# Swapping side chains on a minibinder for a molybdenum cofactor biosynthesis protein

The starting design is a 63-residue helical minibinder that rests its first and third helices against a bacterial molybdenum cofactor biosynthesis protein. All structures and outcomes here come from computation, not from experiment.

Target sequence: MNTLEIEWRHLEKDGSTCIRCTDTGQALNEVVAKLAEECRPHGWEIKYKETKLTEEDITESNMILFNGVPIESVIPEAKASESHCESCCEITGEPTTSCRTLEIKDQLYEGIPASIVREAICELAQCCK

Starting binder: SRMYRIYRRVFEYFRERLSEEGLVLTEDDFERVERMALEDEGFTLAQFIQELNEIIAEIRRNQ

The two are predicted to dock like this:
């Protein structure tokens, strides 16, 4: 039995998180549930862990790790970037807070969509058909 | 090849992280895990990462 451990690291304060993290979390919940069932017959167990960060660790917010490796290392032509995050500013109290984005070629993703998370899992475990 | 480039990106990520701790991940480490992938048609990227994590754990234990 092979194990794929997915860790999502995100800023959280008083039960709240930023919009891009909310979108990423919803995508993860959807994809992990579906692929856990699809991958089990292929001998893969998918484990999912949330890691709640304080504002000290804001630069790591909205990070998705697969067995310790960030999603941008798994997807061809992907890289980590940053952009101004107004909803993050509301949480941190700092007016110039930037949060992680995922850039693939010329496409910028603040919330990581379910299709991209699925692509990464499929590449890692090769259980998507 | 495509898989070699992905293996290399993953390896470089770990090498950079270990370097920040003053630890060394070598080309011999890469070649050892790459050889496993070449000898096993069913070897996946997740297995490549798992083997690297085991090597890294050993390096940290011997620190």

Binder helix 1 lies along the target's stretch from Val69 to Ala78 and also reaches its Glu123. Helix 3 and the preceding loop meet target residues that include Trp44, Asn67 and Leu124. Every swap is made in the binder, on the current lead, meaning the best design so far.

## Ala46Ser

Is Ala46Ser tolerated without loss of predicted affinity? No, the model shows a loss, and the starting design stays.

In helix 3, Ala46 packs against target Trp44 and Leu124, and its backbone hydrogen-bonds to that of Leu124. Serine still touches Trp44 and bonds to the Leu124 backbone, but the packing against Leu124 disappears, as does the bond from binder Asn53 to target Asn67. A hydroxyl may be poorly suited to this nonpolar spot.

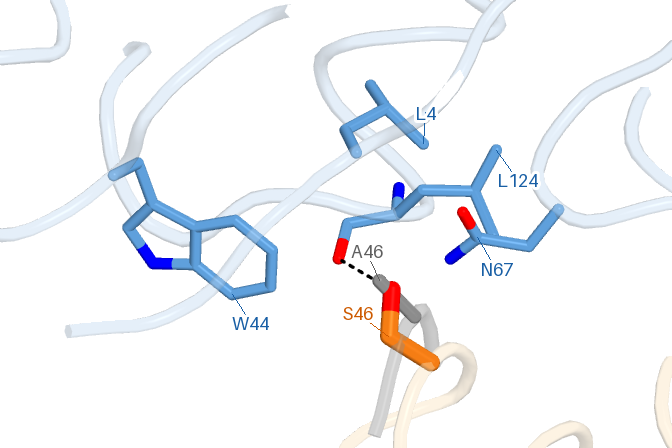
Ala46Ser beside target Trp44 and Leu124, with the old side chain gray, the new one orange and target residues blue. Only one of the repeated predictions is pictured each time, with dashes for its possible hydrogen bonds; the text follows the consensus of the predictions, so the two can differ.

## Tyr13Arg

Is it true that Tyr13Arg would impair recognition of the target? Yes, predicted recognition suffers badly.

Tyr13, in helix 1, lies against target Pro70. The arginine variant cannot be placed reliably, so its contacts are unknown. Aromatic rings stack well on proline, and a flexible, charged chain is probably a poor substitute.

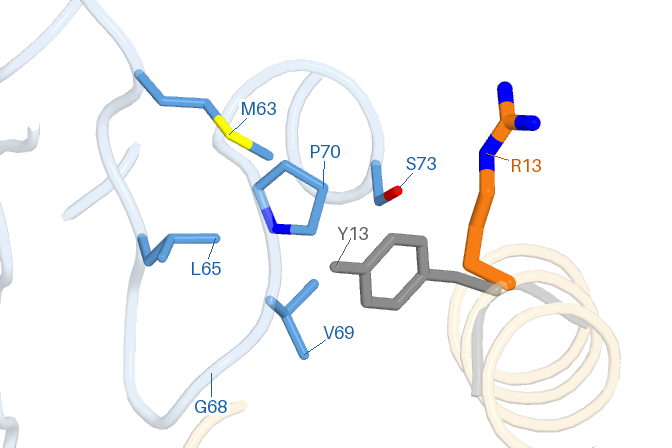
Tyr13Arg laid onto the earlier pose, near target Val69, Pro70 and Ser73.

## Ile49His

Does the model give Ile49His any binding penalty? Yes, a large one is predicted.

Ile49, in helix 3, fits against target Asn67 and Val69. With histidine, no dependable arrangement of the complex emerges. Its flat, polar ring may be unable to reproduce the fit of a branched hydrocarbon.

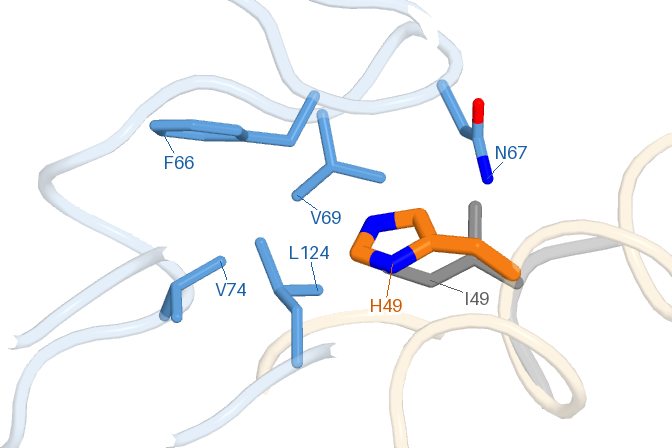
Ile49His superimposed on the earlier pose, near target Asn67, Val69 and Leu124.

## Phe14Ser

Can the binder take Phe14Ser without losing predicted affinity? Yes, and computed affinity even improves, making this variant the current lead.

Phe14, in helix 1, presses on target Val69, whereas serine only grazes it. Reduced contact does not itself explain the gain, though the bulky ring may have been an awkward fit beside this target loop.

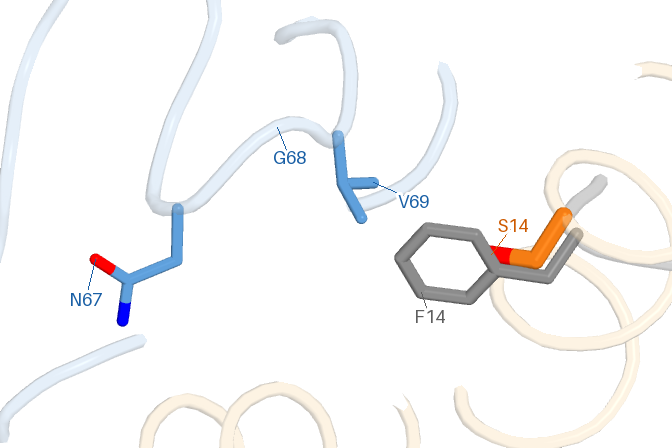
Phe14Ser beside target Asn67, Gly68 and Val69.

## Arg9His

Would Arg9His impair recognition of the target? It would, and severely, according to the prediction.

From helix 1, Arg9 hydrogen-bonds to the target backbone at Glu72, Ile75 and Ala78. The histidine variant has no trustworthy placement. Arginine offers several hydrogen-bond donors at the end of a long chain, and histidine probably cannot span the same backbone oxygens.

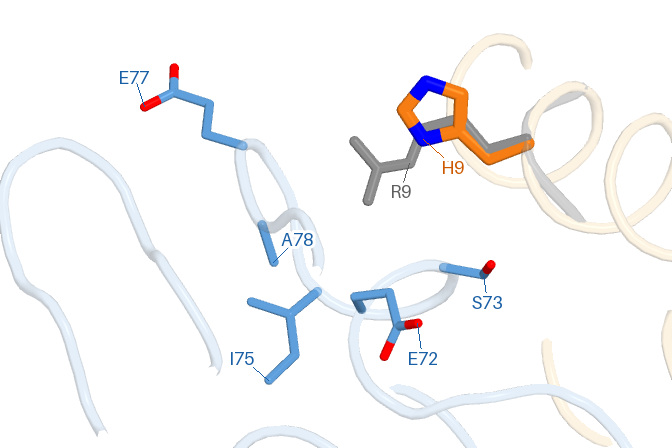
Arg9His laid onto the earlier pose, near target Glu72, Ile75 and Ala78.

## Tyr13Ala

Is any binding penalty expected from Tyr13Ala? Yes, the computed penalty is heavy.

Alanine gives up the ring's contact with target Pro70 and merely brushes Ser73. Binder Arg17 gains a bond to the backbone of target Gly68, but binder Ile6, Thr44 and Gln47 lose their respective contacts with target Pro76, Trp44 and Asn2. Since both long and short replacements fare badly, the tyrosine ring itself seems to matter.

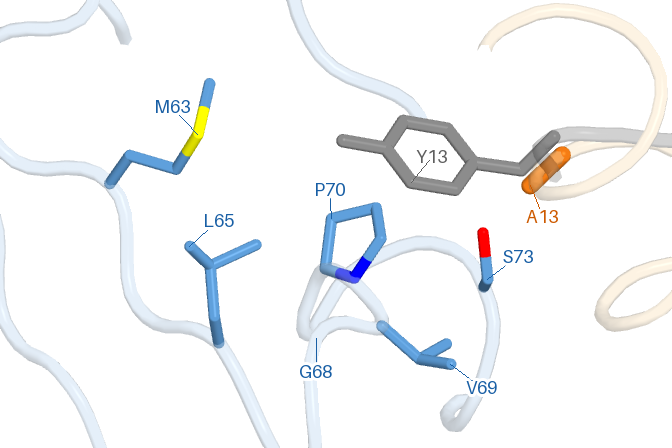
Tyr13Ala beside target Gly68, Pro70 and Ser73.

## Arg9Gly

Is Arg9Gly tolerated with modelled affinity intact? No, predicted affinity falls steeply.

Glycine has no side chain to reach the target backbone. The binder adopts a different pose, in which position 9 only skims target Asn67. Arginine's bonds may help set the binder's orientation, and glycine may also loosen the helix.

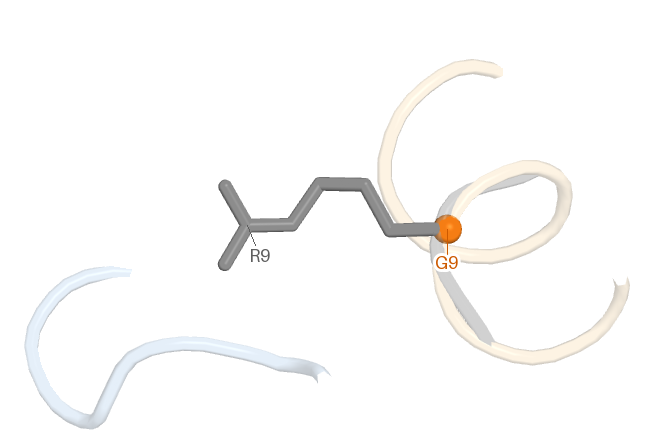
Arg9Gly with the old binder laid onto the new pose and no target residue close enough to draw.

## Asn53Gln

Asn53Gln would impair recognition of the target: true? True, recognition is predicted to weaken.

Asn53, in helix 3, hydrogen-bonds to the backbone of target Asn67. The longer glutamine does too, while binder Gln47 loses its bond to target Asn2. Accommodating the extra length might disturb nearby packing, but the contacts offer no firm explanation.

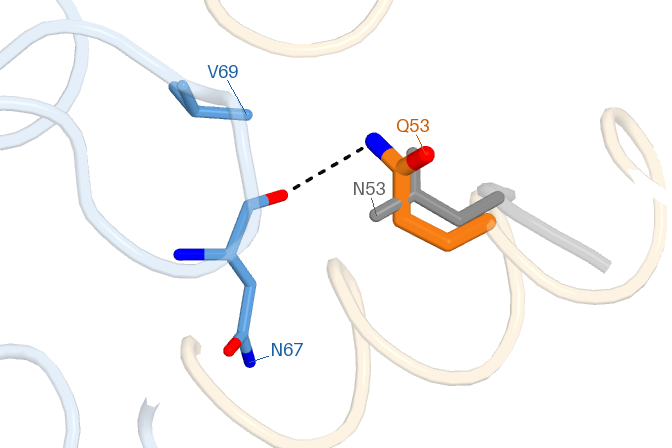
Asn53Gln beside target Asn67 and Val69.

## Arg2Met

Any predicted binding penalty from Arg2Met? Essentially none is computed, and no bonus either, so the current lead keeps Arg2.

Near the start of helix 1, Arg2 forms a salt bridge with target Glu123. Methionine instead rests on target Pro76, and this nonpolar contact may offset the missing charge pair. Binder Thr44 and Gln47 also let go of target Trp44 and Asn2, with little net effect.

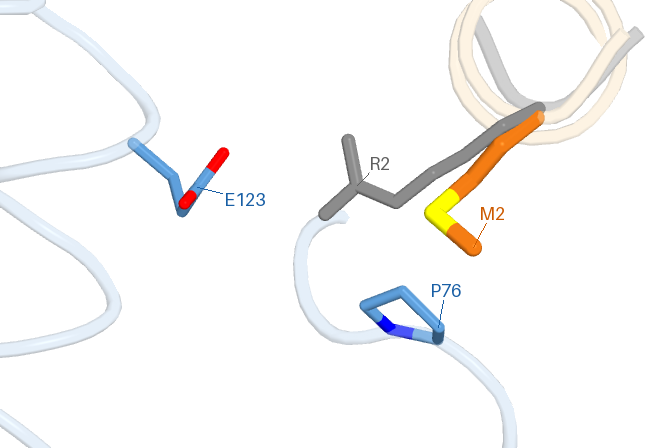
Arg2Met beside target Pro76 and Glu123.

## Arg9Met

Does predicted affinity hold up under Arg9Met? No, it drops in the model.

The bonds to the target backbone vanish and the binder sits differently, with methionine lightly touching the target loop from Asn67 to Pro70. Methionine has much of arginine's length but none of its donors. Together with histidine and glycine, it suggests that this site needs both reach and hydrogen bonding.

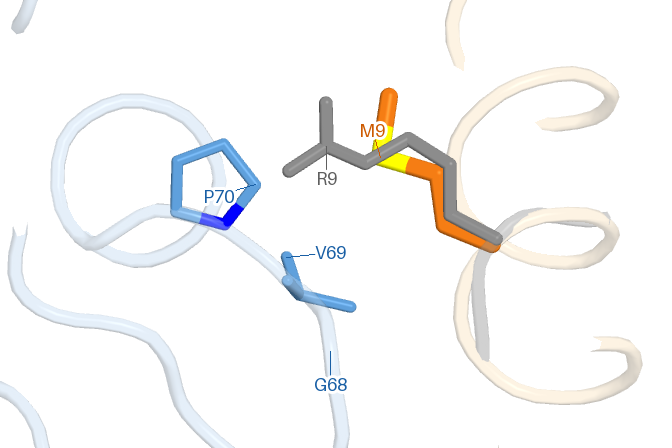
Arg9Met with the old binder laid onto the new pose, near target Gly68, Val69 and Pro70.

## Ala46Val

Is it true that Ala46Val would hamper recognition? No, predicted recognition stays about steady, and the swap is not carried forward.

Valine keeps alanine's packing against target Trp44 and Leu124 but loses the backbone bond to Leu124. Binder Gln47 and Asn53 lose hydrogen bonds too, while binder Arg2 gains contact with target Pro76, and binder Ile6 with target Glu123. The comparison with serine suggests that nonpolar packing matters more here than the backbone bond.

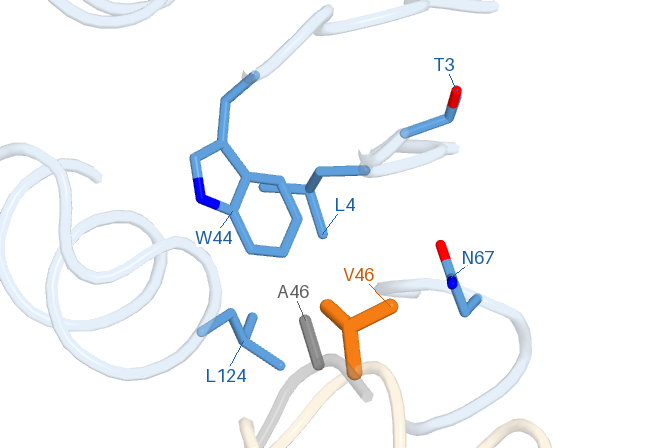
Ala46Val beside target Leu4, Trp44 and Leu124.

## Leu45Phe

Does Leu45Phe carry a modelled binding penalty? None; it brings a predicted bonus and joins Phe14Ser in the current lead.

In helix 3, Leu45 touches target Val74 and Leu124. As the pose shifts, phenylalanine leaves Val74, keeps Leu124 and reaches target Leu4, Phe66, Asn67 and Val69. The broader ring plausibly fills this largely hydrophobic patch more fully.

Elsewhere, binder Ile6 trades target Pro76 for Glu123 and Leu124, and binder Arg2 adds packing against Glu123. Binder Val10 leaves target Ser73, and binder Ala46 loses its backbone bond.

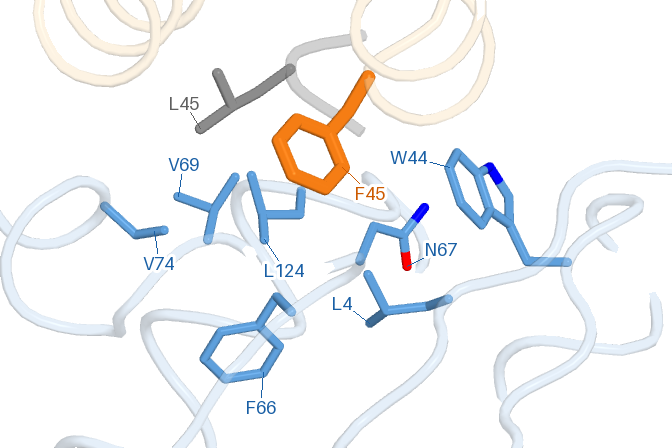
Leu45Phe among target Leu4, Phe66, Asn67, Val69, Val74 and Leu124.

## Val10Ala

Is Val10Ala tolerated at no cost in predicted affinity? Yes, computed affinity actually rises, and the current lead takes on this swap too.

Both side chains contact target Val69 from helix 1. With alanine, binder Arg5 gains a bond to the backbone of target Val74 and leans on target Pro76, while binder Ile49 picks up contact with Val69. The smaller side chain may let its neighbours settle closer to the target.

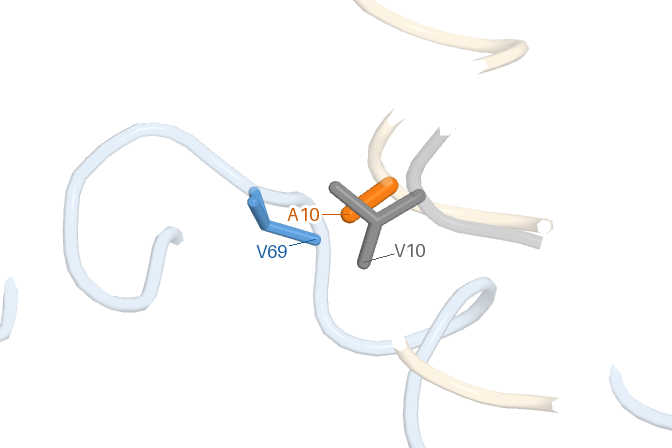
Val10Ala beside target Val69.

## Tyr7Arg

Would Tyr7Arg impair recognition? Yes, modelled recognition declines, so Tyr7 stays.

Neither residue makes a consistent target contact from this helix 1 position, although binder Ala46 loses its contact with target Asn2. Direct contacts leave the result unexplained; tyrosine may help support the binder's own fold.

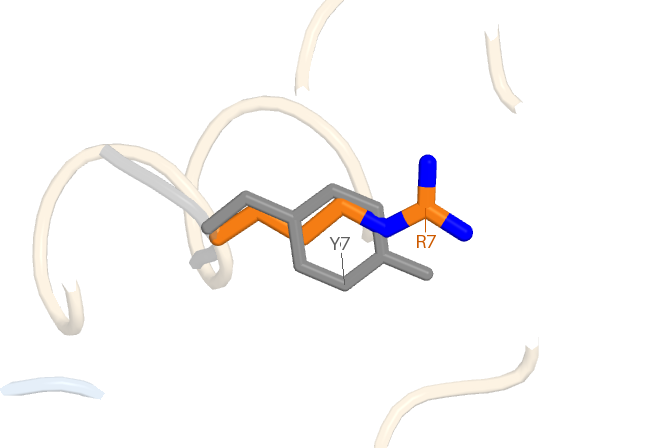
Tyr7Arg, with no target residue near enough to draw.

## Phe45Leu

Any computed binding penalty from the reversal Phe45Leu? Yes, a large predicted penalty, and Phe45 is kept.

The pose shifts, and leucine exchanges the ring's broad patch for target Val74 and Leu124 alone. Binder Arg5 loses its hold on target Val74 and Pro76, and binder Arg2 its packing against target Glu123. New contacts from binder Ile6, Tyr13 and Thr44 apparently do not compensate. Phenylalanine is thus favored over leucine with either valine or alanine at binder position 10.

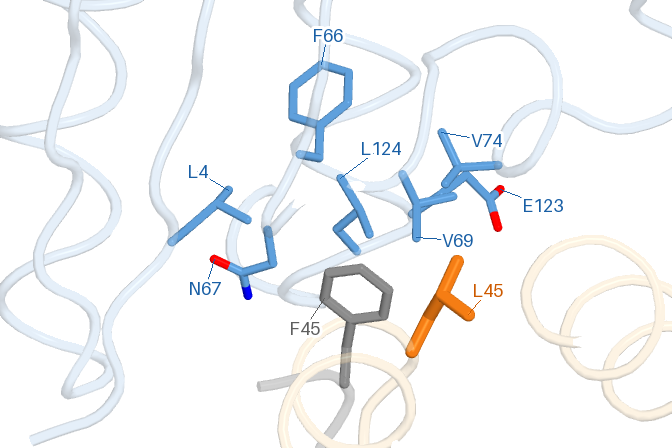
Phe45Leu among target Leu4, Phe66, Val69, Val74 and Leu124.

## Ile6Leu

Is Ile6Leu accepted without loss of modelled affinity? No, predicted affinity drops sharply.

In the current lead, Ile6 of helix 1 nestles against target Val74 and Leu124. The leucine variant cannot be positioned with any certainty. The two side chains are equal in size but branch differently, so shape probably counts here as well as hydrophobicity.

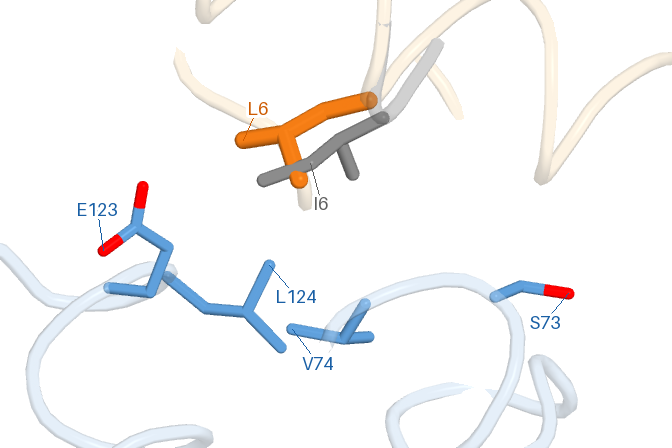
Ile6Leu superimposed on the earlier pose, near target Val74, Glu123 and Leu124.

## Val10Ala/Phe14Ser/Leu45Phe

The best design overall carries Val10Ala/Phe14Ser/Leu45Phe. It is predicted to bind far better than the starting design, and its interface is modelled with confidence.

Final binder: SRMYRIYRRAFEYSRERLSEEGLVLTEDDFERVERMALEDEGFTFAQFIQELNEIIAEIRRNQ

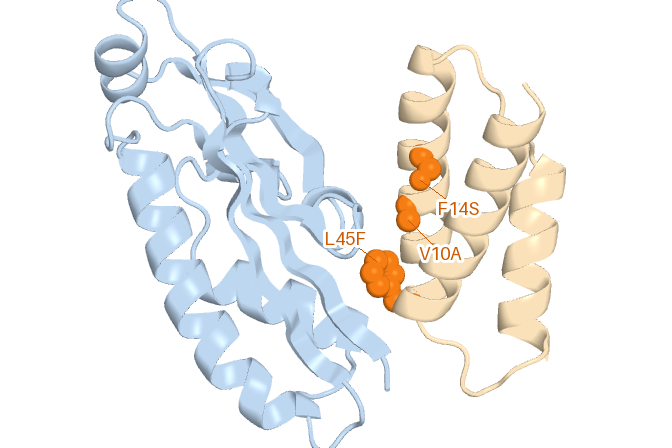
The whole final complex, with the target pale blue, the binder pale orange and the side chains changed by Val10Ala/Phe14Ser/Leu45Phe as orange spheres.

## What this target wants from a binder

On binder helix 3, the predictions favor a hydrophobic core for the interface. Phe45 spans target Leu4, Phe66, Val69 and Leu124, Ile49 meets target Asn67 and Val69, and a small nonpolar residue at position 46 sits by target Trp44.

On helix 1, they favor Ile6 against target Val74 and Leu124, Arg9 bonded to the target backbone, and the Tyr13 ring on target Pro70. Smaller residues do better near target Val69, namely alanine at binder position 10 and serine at 14. Position 2 is more forgiving, accepting methionine in place of arginine.

The predictions argue against polar replacements at binder positions 46 and 49, removing the ring at 13 or 45, and giving up arginine's reach and donors at 9. They also counsel care with swaps that look harmless, whether conservative like Ile6Leu and Asn53Gln or outside the direct contacts like Tyr7Arg.